Designing a minibinder for ribosomal protein bL9

A surface that mixes lysines and glutamates with nonpolar patches poses a chemical problem: a binder must cover the oily parts without stripping water from charges it cannot pair. Such a site, built from helices, strands and loops, lies on large ribosomal subunit protein bL9 of a candidate division WOR-3 bacterium. All structures and binding changes here come from computation, not experiment.

Target sequence: MKVYLLKDVPKVGKAGEIVEVSDGFARNYLIKNGLAEIATESLIKKLESEKRLAKSKVEHQKTKAEEIKKKIESIPEIVFEKASSKEGKIFGSVSSIEVMEELKKHGIHVEKQMIQMEHIKEIGTHNVKIKLHPGVEANLKIKVVPKEIANR

Starting binder, 65 residues with two helices: SPREGETEKEYFLRILWDAYLELLAISIELIEKSDEDPRNIILLKEIISIAKILEKMEEEIKSNQ

Backbone model:
């Protein structure tokens, strides 16, 4: 009788293995004690289907993440105009929310927690990373330029 | 640790995203190694279950903004 082991069983096999054992040992010890299930064609087919579905989902997520990365990295830079001091410190800041909203205007949908940045408080060029998927990170250039102070 | 200007909720969302990416990385590894160690299918199902819990937590945190 073929059985699917639910737990490690010494001298029989490891959890997740399909092993062939005598019918008496299978029924009276392994199955009775919750250590195995009968390895039917239905069970084997179900396990393979679940694995195939998980693989397909992960591959699809990665492909989608790589497309988003390509779109983000096709943007040369995102420009923010902010009121600033003579020393180059801006009044307020540029946050992940503002970056997320600006990416949305480019047709790029990411959530703010994916955007790895400190609040930007100074004029200049800043680099921001966006974590999309394991091994898939996009780099985005942010340029903050001064906006004229009203009393000029 | 939280970043400057980051709220507690924003910090938790970032940690959850990092944890979710780690679970996905583990899932990829388990899928690729499933033929080498049959136990990896059982572990994969556990990792998927945990990932769904993180998705629920993310939704709850966002709904409280």
């Amino acid at each position: 009788m073929k059985v699917y082991l639910l737990k490690d069983v010494p001298k029989v096999g490891k959890a997740g293995e399909i092993v062939e054992v005598s019918d008496g040992f299978a029924r009276n010890y392994l199955i009775k004690n919750g250590l195995a299930e009968i390895a039917t064609e239905s069970l084997i087919k179900k396990l393979e289907s679940e694995k195939r579905l998980a693989k397909s989902k992960v591959e699809h997520q990665k492909t989608k993440a790589e497309e988003i990365k390509k779109k983000i990295e096709s943007i040369p830079e995102i420009v923010f105009e902010k009121a600033s001091s003579k020393e180059g410190k801006i009044f307020g800041s540029v946050s992940s929310i503002e970056v997320m909203e600006e990416l949305k205007k480019h047709g790029i949908h990411v959530e703010k927690q994916m955007i790895q940045m400190e609040h930007i408080k100074e004029i200049g060029t800043h680099n921001v990373k966006i974590k999309l998927h394991p091994g898939v990170e996009a780099n985005l250039k942010i340029k903050v330029v001064p906006k004229e102070i009203a009393n000029r | 640790s939280p970043r400057e200007g980051e709220t507690e909720k924003e910090y938790f969302l970032r940690i959850l995203w990092d944890a979710y990416l780690e679970l996905l990385a583990i899932s990829i590894e388990l899928i690729e190694k499933s033929d080498e160690d049959p136990r990896n299918i059982i572990l994969l199902k556990e990792i998927i279950s945990i990932a769904k819990i993180l998705e629920k937590m993310e939704e709850e945190i966002k709904s409280n903004q």

Every replacement is in the binder. Each variant is made from, and compared with, the best design so far, which changes only where stated.

Problem. Binder Glu10 forms a salt bridge with target Lys112, while binder Glu58 hydrogen-bonds to target Gln113 near the like-charged Glu111. What does Glu10→Gln + Glu58→Asp do?

Solution. It is expected to hurt badly, and no reliable binding mode emerges. Glutamine lacks the bridge's charge and aspartate has less reach, so either could be responsible.

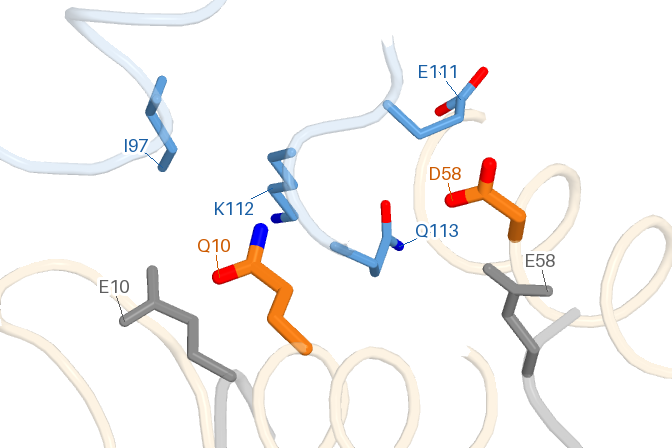
Glu10→Gln + Glu58→Asp near target Glu111, Lys112 and Gln113, with old side chains gray, new ones orange and target residues blue. Throughout, dashed lines are the polar contacts of just the one model drawn; the description keeps to bonds found in a majority of the models.

Problem. Binder loop residue Glu4 pairs with target Lys121, and Gln65 has no lasting contact. How does Glu4→Ile + Gln65→Asp fare?

Solution. A large loss is predicted, with the binder's placement uncertain. Isoleucine cannot pair with lysine, which may contribute.

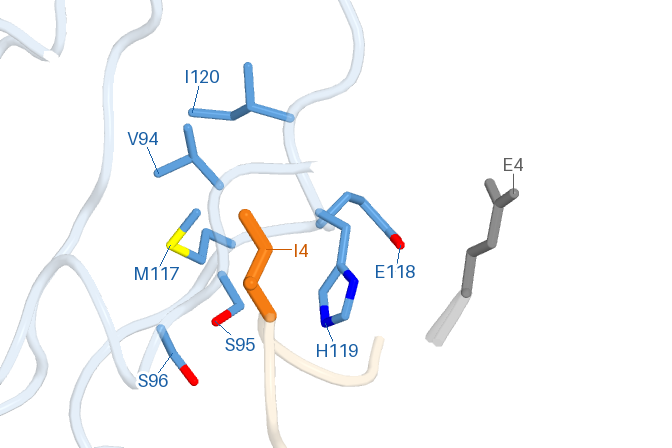
Glu4→Ile, overlaid on the earlier pose, near target Met117, Glu118 and His119.

Problem. Binder Arg3 hydrogen-bonds to target Gln116 and lies against Glu118. Lys45, in the binder's second helix, pairs with target Glu50. What follows from Arg3→Tyr + Lys45→Arg?

Solution. This is expected to help, and becomes the best design so far. Tyr3 rests on target Gln116, Met117 and Glu118. Arg45 keeps the bridge and adds target Leu47, despite nearing the positive Lys46. Binder Arg14 also reaches target Gln116. Broader packing may explain the gain, but neither replacement can be credited alone.

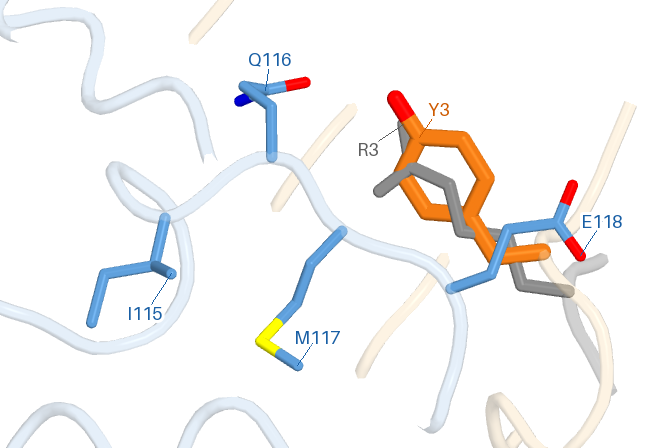
Arg3→Tyr beside target Gln116, Met117 and Glu118.

Problem. Binder Tyr3 covers target residues 116 to 118, Leu21 touches target Lys131 and His133, and Lys62 pairs with target Glu111. What about Tyr3→Leu + Leu21→Met + Lys62→Phe?

Solution. The trio is expected to hurt greatly. Leu3 misses target Gln116, Met21 shifts to target His133 and Pro134, and Phe62 trades the salt bridge for contact with target Lys112. Binder Trp17 also loses target Leu132. These losses apparently outweigh new loop contacts with target Glu118 and His119.

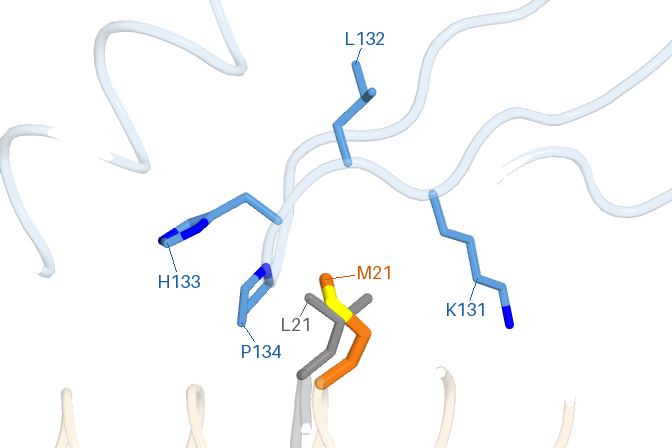
Leu21→Met near target Lys131, His133 and Pro134.

Problem. Binder Asp18 pairs with target Lys131, and Arg45 contacts target Leu47 and Glu50. What does Asp18→Arg + Arg45→Lys bring?

Solution. It is expected to hurt. Arg18 hydrogen-bonds to target Gln116 but puts a positive charge beside Lys131, while Lys45 keeps only the bridge. Repulsion, lost packing or both could explain this.

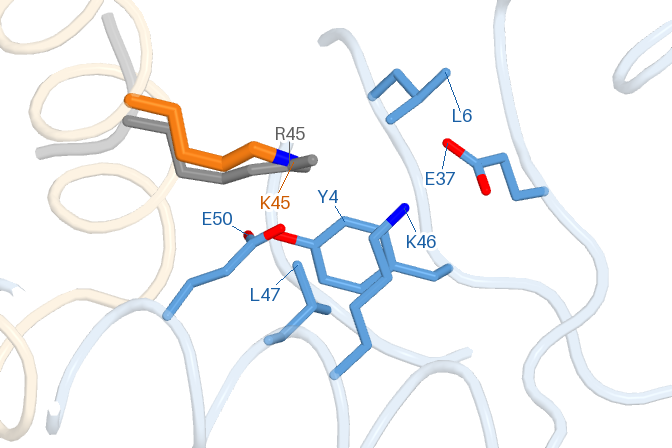
Arg45→Lys near target Lys46, Leu47 and Glu50.

Problem. Binder Tyr3 lies along target residues 116 to 118, Ile31 meets target Ala54 and Lys55, and Arg39 engages target Asp8 and Ala15. Is Tyr3→Lys + Ile31→Phe + Arg39→Lys an improvement?

Solution. Predicted binding falls sharply, leaving no dependable arrangement. Phenylalanine may crowd the target helix, though both lysines are also suspects.

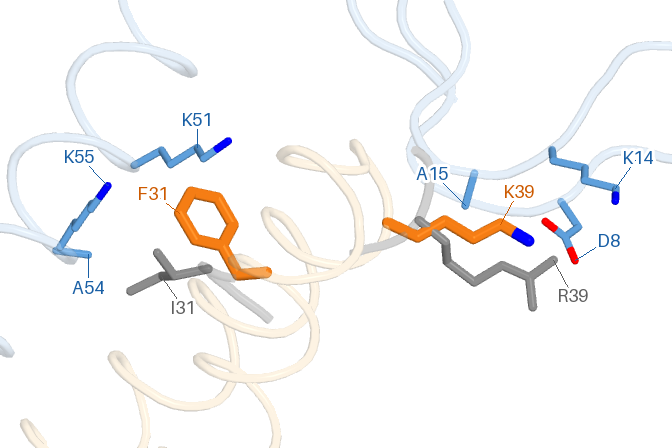
Arg39→Lys and Ile31→Phe, overlaid on the earlier pose, near target Asp8, Ala15, Ala54 and Lys55.

Problem. Binder Glu6 grazes target His119, while Asp35 and Arg45 pair with target Lys51 and Glu50 respectively. What results from Glu6→Arg + Asp35→Ser + Arg45→Val?

Solution. These are expected to hurt severely, and the complex is poorly defined. Removing both charge pairs from one target helix is a plausible cause.

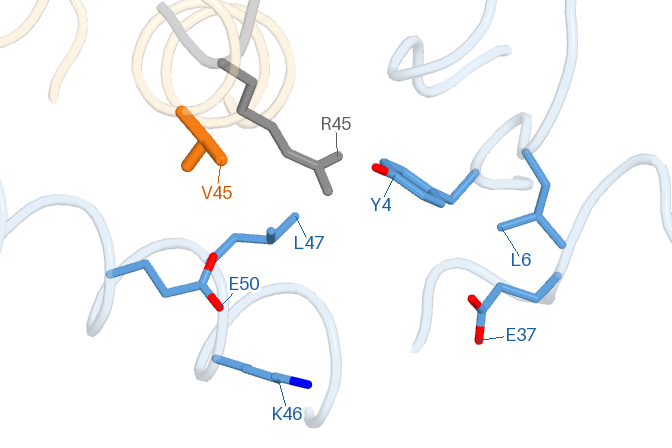
Arg45→Val near target Lys46, Leu47 and Glu50.

Problem. Binder Gly5 skims target His119, Glu10 now only brushes target Ile97, Lys112 and His119, and Arg14 rests on target Gln116. How does Gly5→Ala + Glu10→Arg + Arg14→Gln compare?

Solution. The prediction is far poorer, with no settled placement. Arg10 might repel target Lys112, and Gln14 offers less reach.

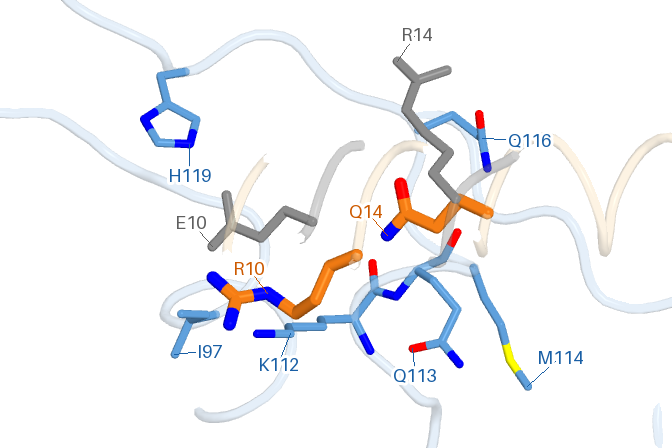
Arg14→Gln and Glu10→Arg, overlaid on the earlier pose, near target Lys112, Gln116 and His119.

Problem. Binder Tyr3 spans target residues 116 to 118, Asp18 pairs with target Lys131, and Ile50 has no regular target partner. What does Tyr3→Arg + Asp18→Asn + Ile50→Ala change?

Solution. Little difference is expected. Arg3 touches target Met117 and bridges to Glu118, Asn18 only grazes target Gln116 and Lys131, and Ala50 stays clear. Either the old bridge is dispensable or the new one compensates.

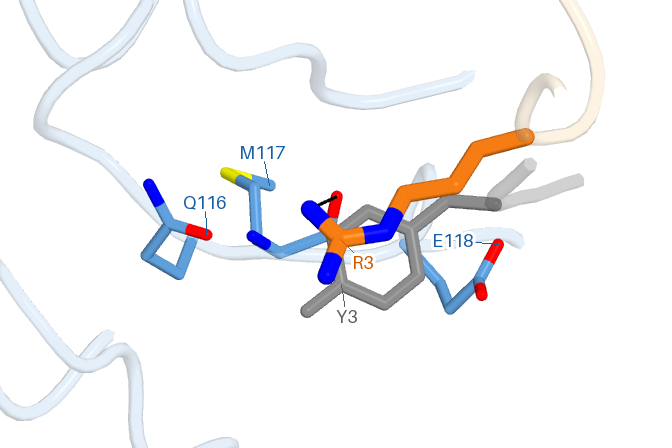
Tyr3→Arg beside target Gln116, Met117 and Glu118.

Problem. Binder Tyr3 contacts target residues 116 to 118, Leu24 sits on target Pro134, and Arg45 meets target Leu47 and Glu50. What happens with Tyr3→Leu + Leu24→Tyr + Arg45→Asn?

Solution. The set is expected to hurt considerably. Tyr24 keeps target Pro134 and hydrogen-bonds to Gln61, but Leu3 retains only target Glu118, and Asn45 only a hydrogen bond to target Glu50. Thinner contact at both ends of the site may outweigh the central gain.

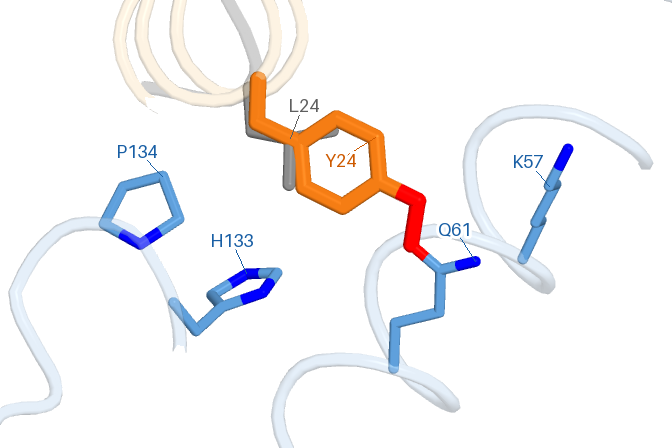
Leu24→Tyr near target Gln61, His133 and Pro134.

Problem. With binder Tyr3 on target residues 116 to 118 and Ile50 off the interface, what does Tyr3→Arg + Ile50→Ala do?

Solution. Predicted binding stays about level. Arg3 hydrogen-bonds to target Gln116 and lies against Met117 and Glu118, while Ala50 makes no steady contact. Binder Arg14 loses target Gln116 as Leu44 gains target Lys51. Arginine's long chain seems able to stand in for the ring.

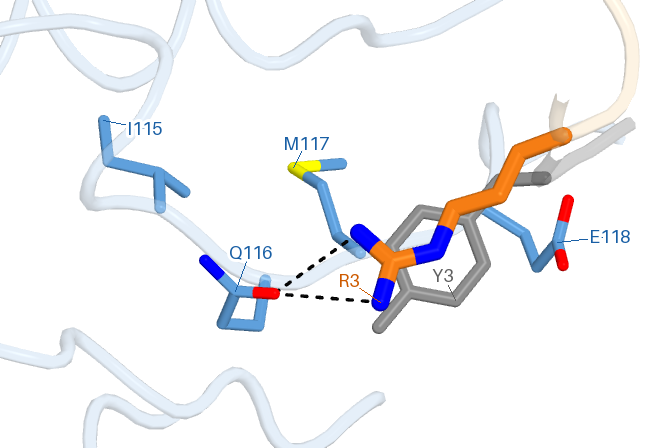
Tyr3→Arg along target Ile115 to Glu118.

Problem. Binder Tyr3 rests on target residues 116 to 118, Glu10 lightly touches target Ile97, Lys112 and His119, and Asp35 pairs with target Lys51. What of Tyr3→His + Glu10→Phe + Asp35→Ser?

Solution. This is expected to hurt badly and yields no trustworthy structure. Two negative charges disappear near target lysines, a possible but unisolated cause.

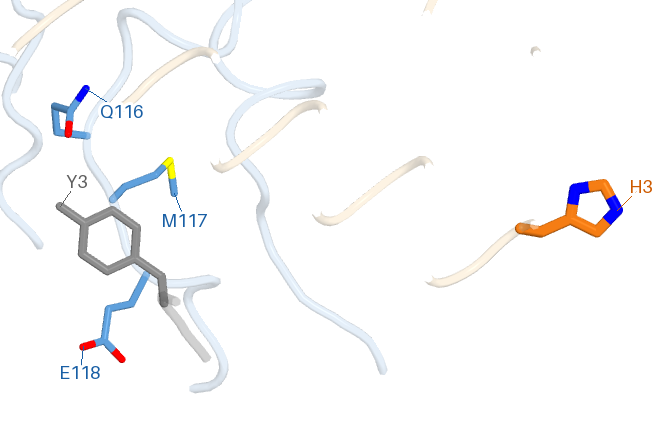
Tyr3→His, overlaid on the earlier pose, beside target Gln116, Met117 and Glu118.

Problem. In the binder's first helix, Leu13 brushes target Lys112 and Gln113, and Arg14 touches target Gln116. What is the effect of Leu13→Ile + Arg14→Lys?

Solution. Though conservative, the pair is expected to hurt greatly. Both new residues lean on target Gln113, and binder Trp17 loses target Leu132. Isoleucine's branching or lysine's smaller tip may disturb the tryptophan's fit.

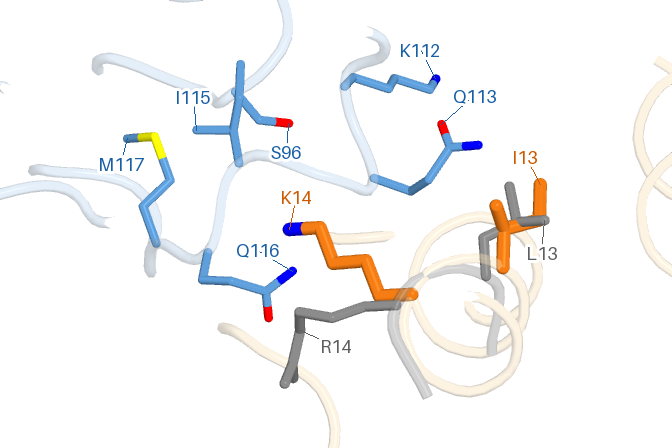
Leu13→Ile + Arg14→Lys near target Lys112, Gln113 and Gln116.

Problem. Binder Trp17 contacts target Gln113, Met114 and Leu132 and hydrogen-bonds to the Lys131 backbone. Binder Ser34 hydrogen-bonds to target Lys51. How does Trp17→Leu + Ser34→Asp perform?

Solution. A steep drop is predicted, without a credible docking position. Leucine lacks both the broad ring and its hydrogen-bond donor, making it the likelier cause, though Asp34 is not excluded.

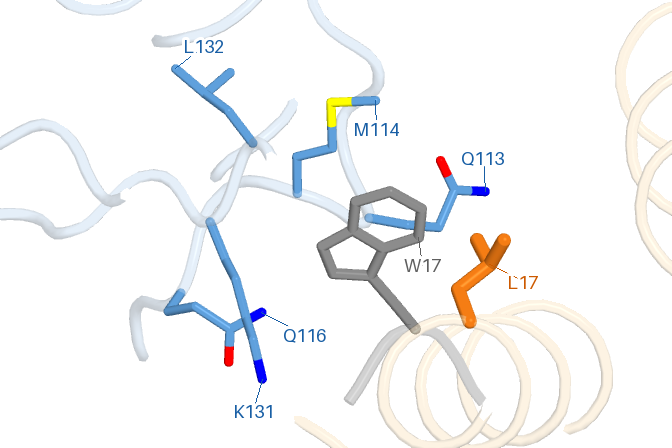
Trp17→Leu near target Gln113, Met114, Lys131 and Leu132.

Problem. Binder Glu6 skims target His119, Asp18 pairs with target Lys131, and Arg45 with target Glu50. What comes of Glu6→Trp + Asp18→Ser + Arg45→Glu?

Solution. It is expected to hurt heavily, leaving the binder's position unresolved. Both bridges become impossible, and Glu45 could repel its former partner.

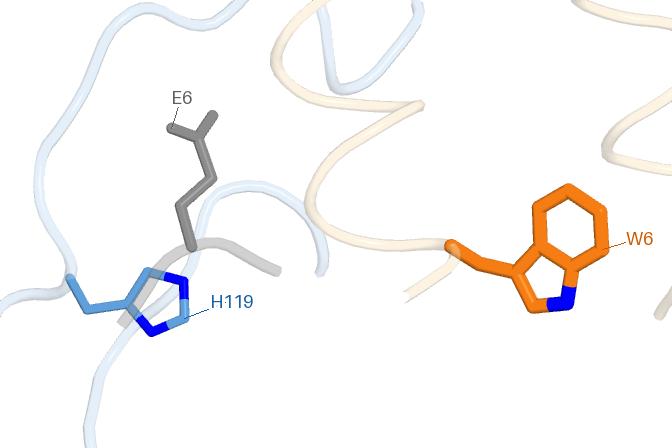
Glu6→Trp, overlaid on the earlier pose, beside target His119.

Problem. Binder Glu10 grazes target Lys112, Ile28 sits on target Val58 and Pro134, and Ile31 on target Ala54 and Lys55. How does Glu10→Arg + Ile28→Phe + Ile31→Tyr fare?

Solution. Much weaker binding is predicted, with no clear geometry. The rings may be too bulky against the target helix, although Arg10 could also contribute.

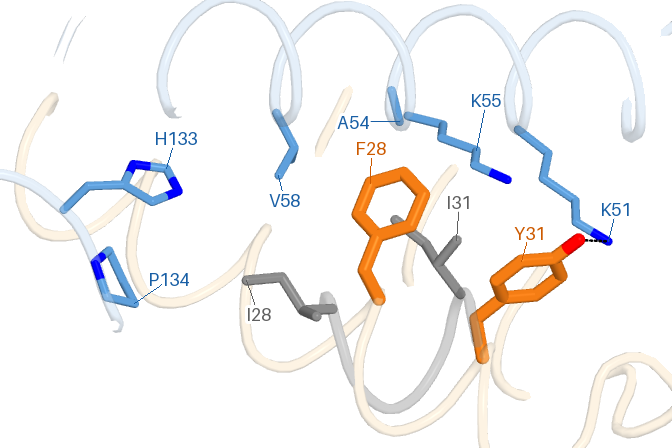
Ile28→Phe and Ile31→Tyr near target Ala54, Lys55, Val58 and Pro134.

Problem. Binder Arg14 touches target Gln116, Tyr20 brushes target Gln61, and Ile31 covers target Ala54 and Lys55. What does Arg14→His + Tyr20→Leu + Ile31→Asp do?

Solution. Together they are expected to hurt severely, and no convincing complex forms. Among other possibilities, aspartate may suit a nonpolar contact poorly, even with a lysine nearby.

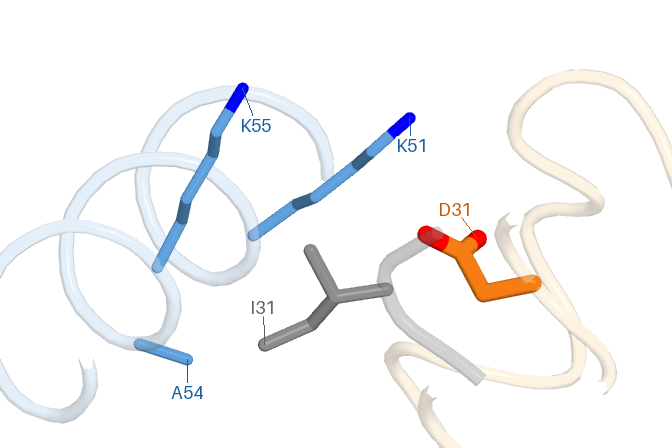
Ile31→Asp, overlaid on the earlier pose, near target Lys51, Ala54 and Lys55.

Problem. Binder Ala25 touches target Pro134, and Ile42 meets target Tyr4, Leu6 and Ala15. What follows from Ala25→Leu + Ile42→Val?

Solution. No appreciable change is expected. Leu25 keeps the proline contact, and Val42 loses only target Leu6. Both positions may tolerate different aliphatic sizes, or the effects may cancel.

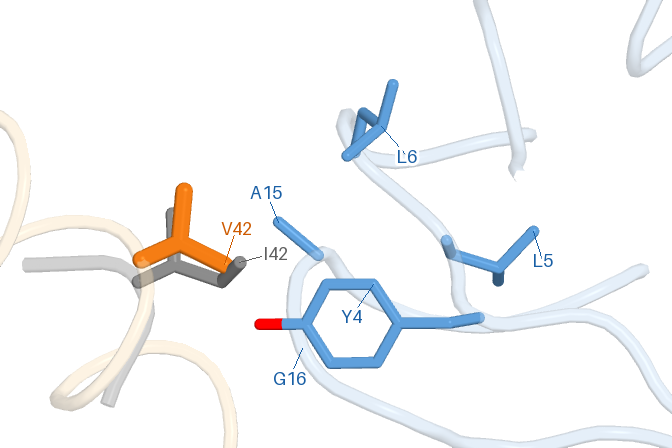
Ile42→Val near target Tyr4, Leu6 and Ala15.

Problem. Binder Ser34 hydrogen-bonds to target Lys51, while Glu36 and Lys56 have no lasting target contacts. What about Ser34→Ala + Glu36→Lys + Lys56→Pro?

Solution. The combination is expected to help and becomes the best design so far. None of the new residues steadily touches the target. Instead, binder Asp35 adds a bridge to target Lys55, Ile41 gains target Tyr4, and Leu44 gains target Leu47. Binder Pro38 leaves target Gly16, and Arg45 leaves target Glu50 and the repulsive Lys46. Proline disrupts helices, so the second helix may have been repositioned, but that is an inference.

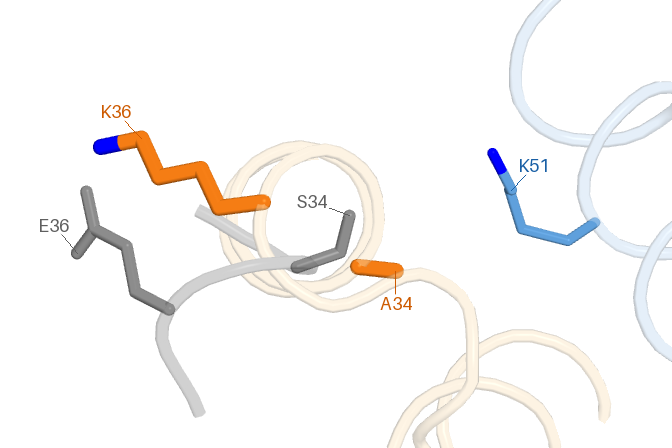
Ser34→Ala and Glu36→Lys near target Lys51.

That variant is the overall best, carrying Arg3→Tyr + Ser34→Ala + Glu36→Lys + Lys45→Arg + Lys56→Pro. It is predicted to bind far better than the start, with a confidently modelled interface.

Final sequence: SPYEGETEKEYFLRILWDAYLELLAISIELIEKADKDPRNIILLREIISIAKILEPMEEEIKSNQ

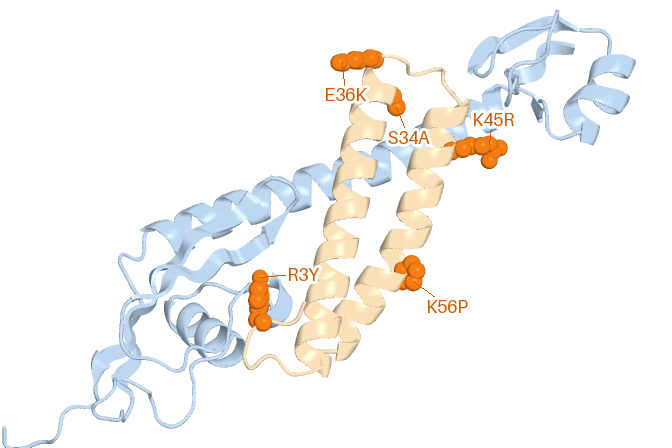
The final complex, with the target pale blue, the binder pale orange and side chains that differ from the start as orange spheres.

For this target, the predictions favor a nonpolar stripe along the binder's first helix. Trp17 lies on target Gln113, Met114 and Leu132 and bonds to the Lys131 backbone. Aliphatic residues at binder positions 21, 24, 25, 28 and 31 cover target His133, Pro134, Val58 and Ala54. On the second helix, aliphatic residues at 41, 42, 44 and 48 meet target Tyr4, Leu6 and Leu47, with backbone hydrogen bonds from 41 and 42 to Tyr4.

Around this core, the predictions favor tyrosine or arginine at binder position 3, Arg14 against target Gln116, Asp35 between target Lys51 and Lys55, and Arg45, which finally pairs with target Glu37. Binder Asp18 pairs with target Lys131, though asparagine was tolerated in one combination. They disfavor variants that shrink Trp17, put rings at 28 or 31, bring positive charge beside target lysines, or remove the charge at 35 or 45. Because replacements always came in groups, these preferences describe combinations more securely than single positions.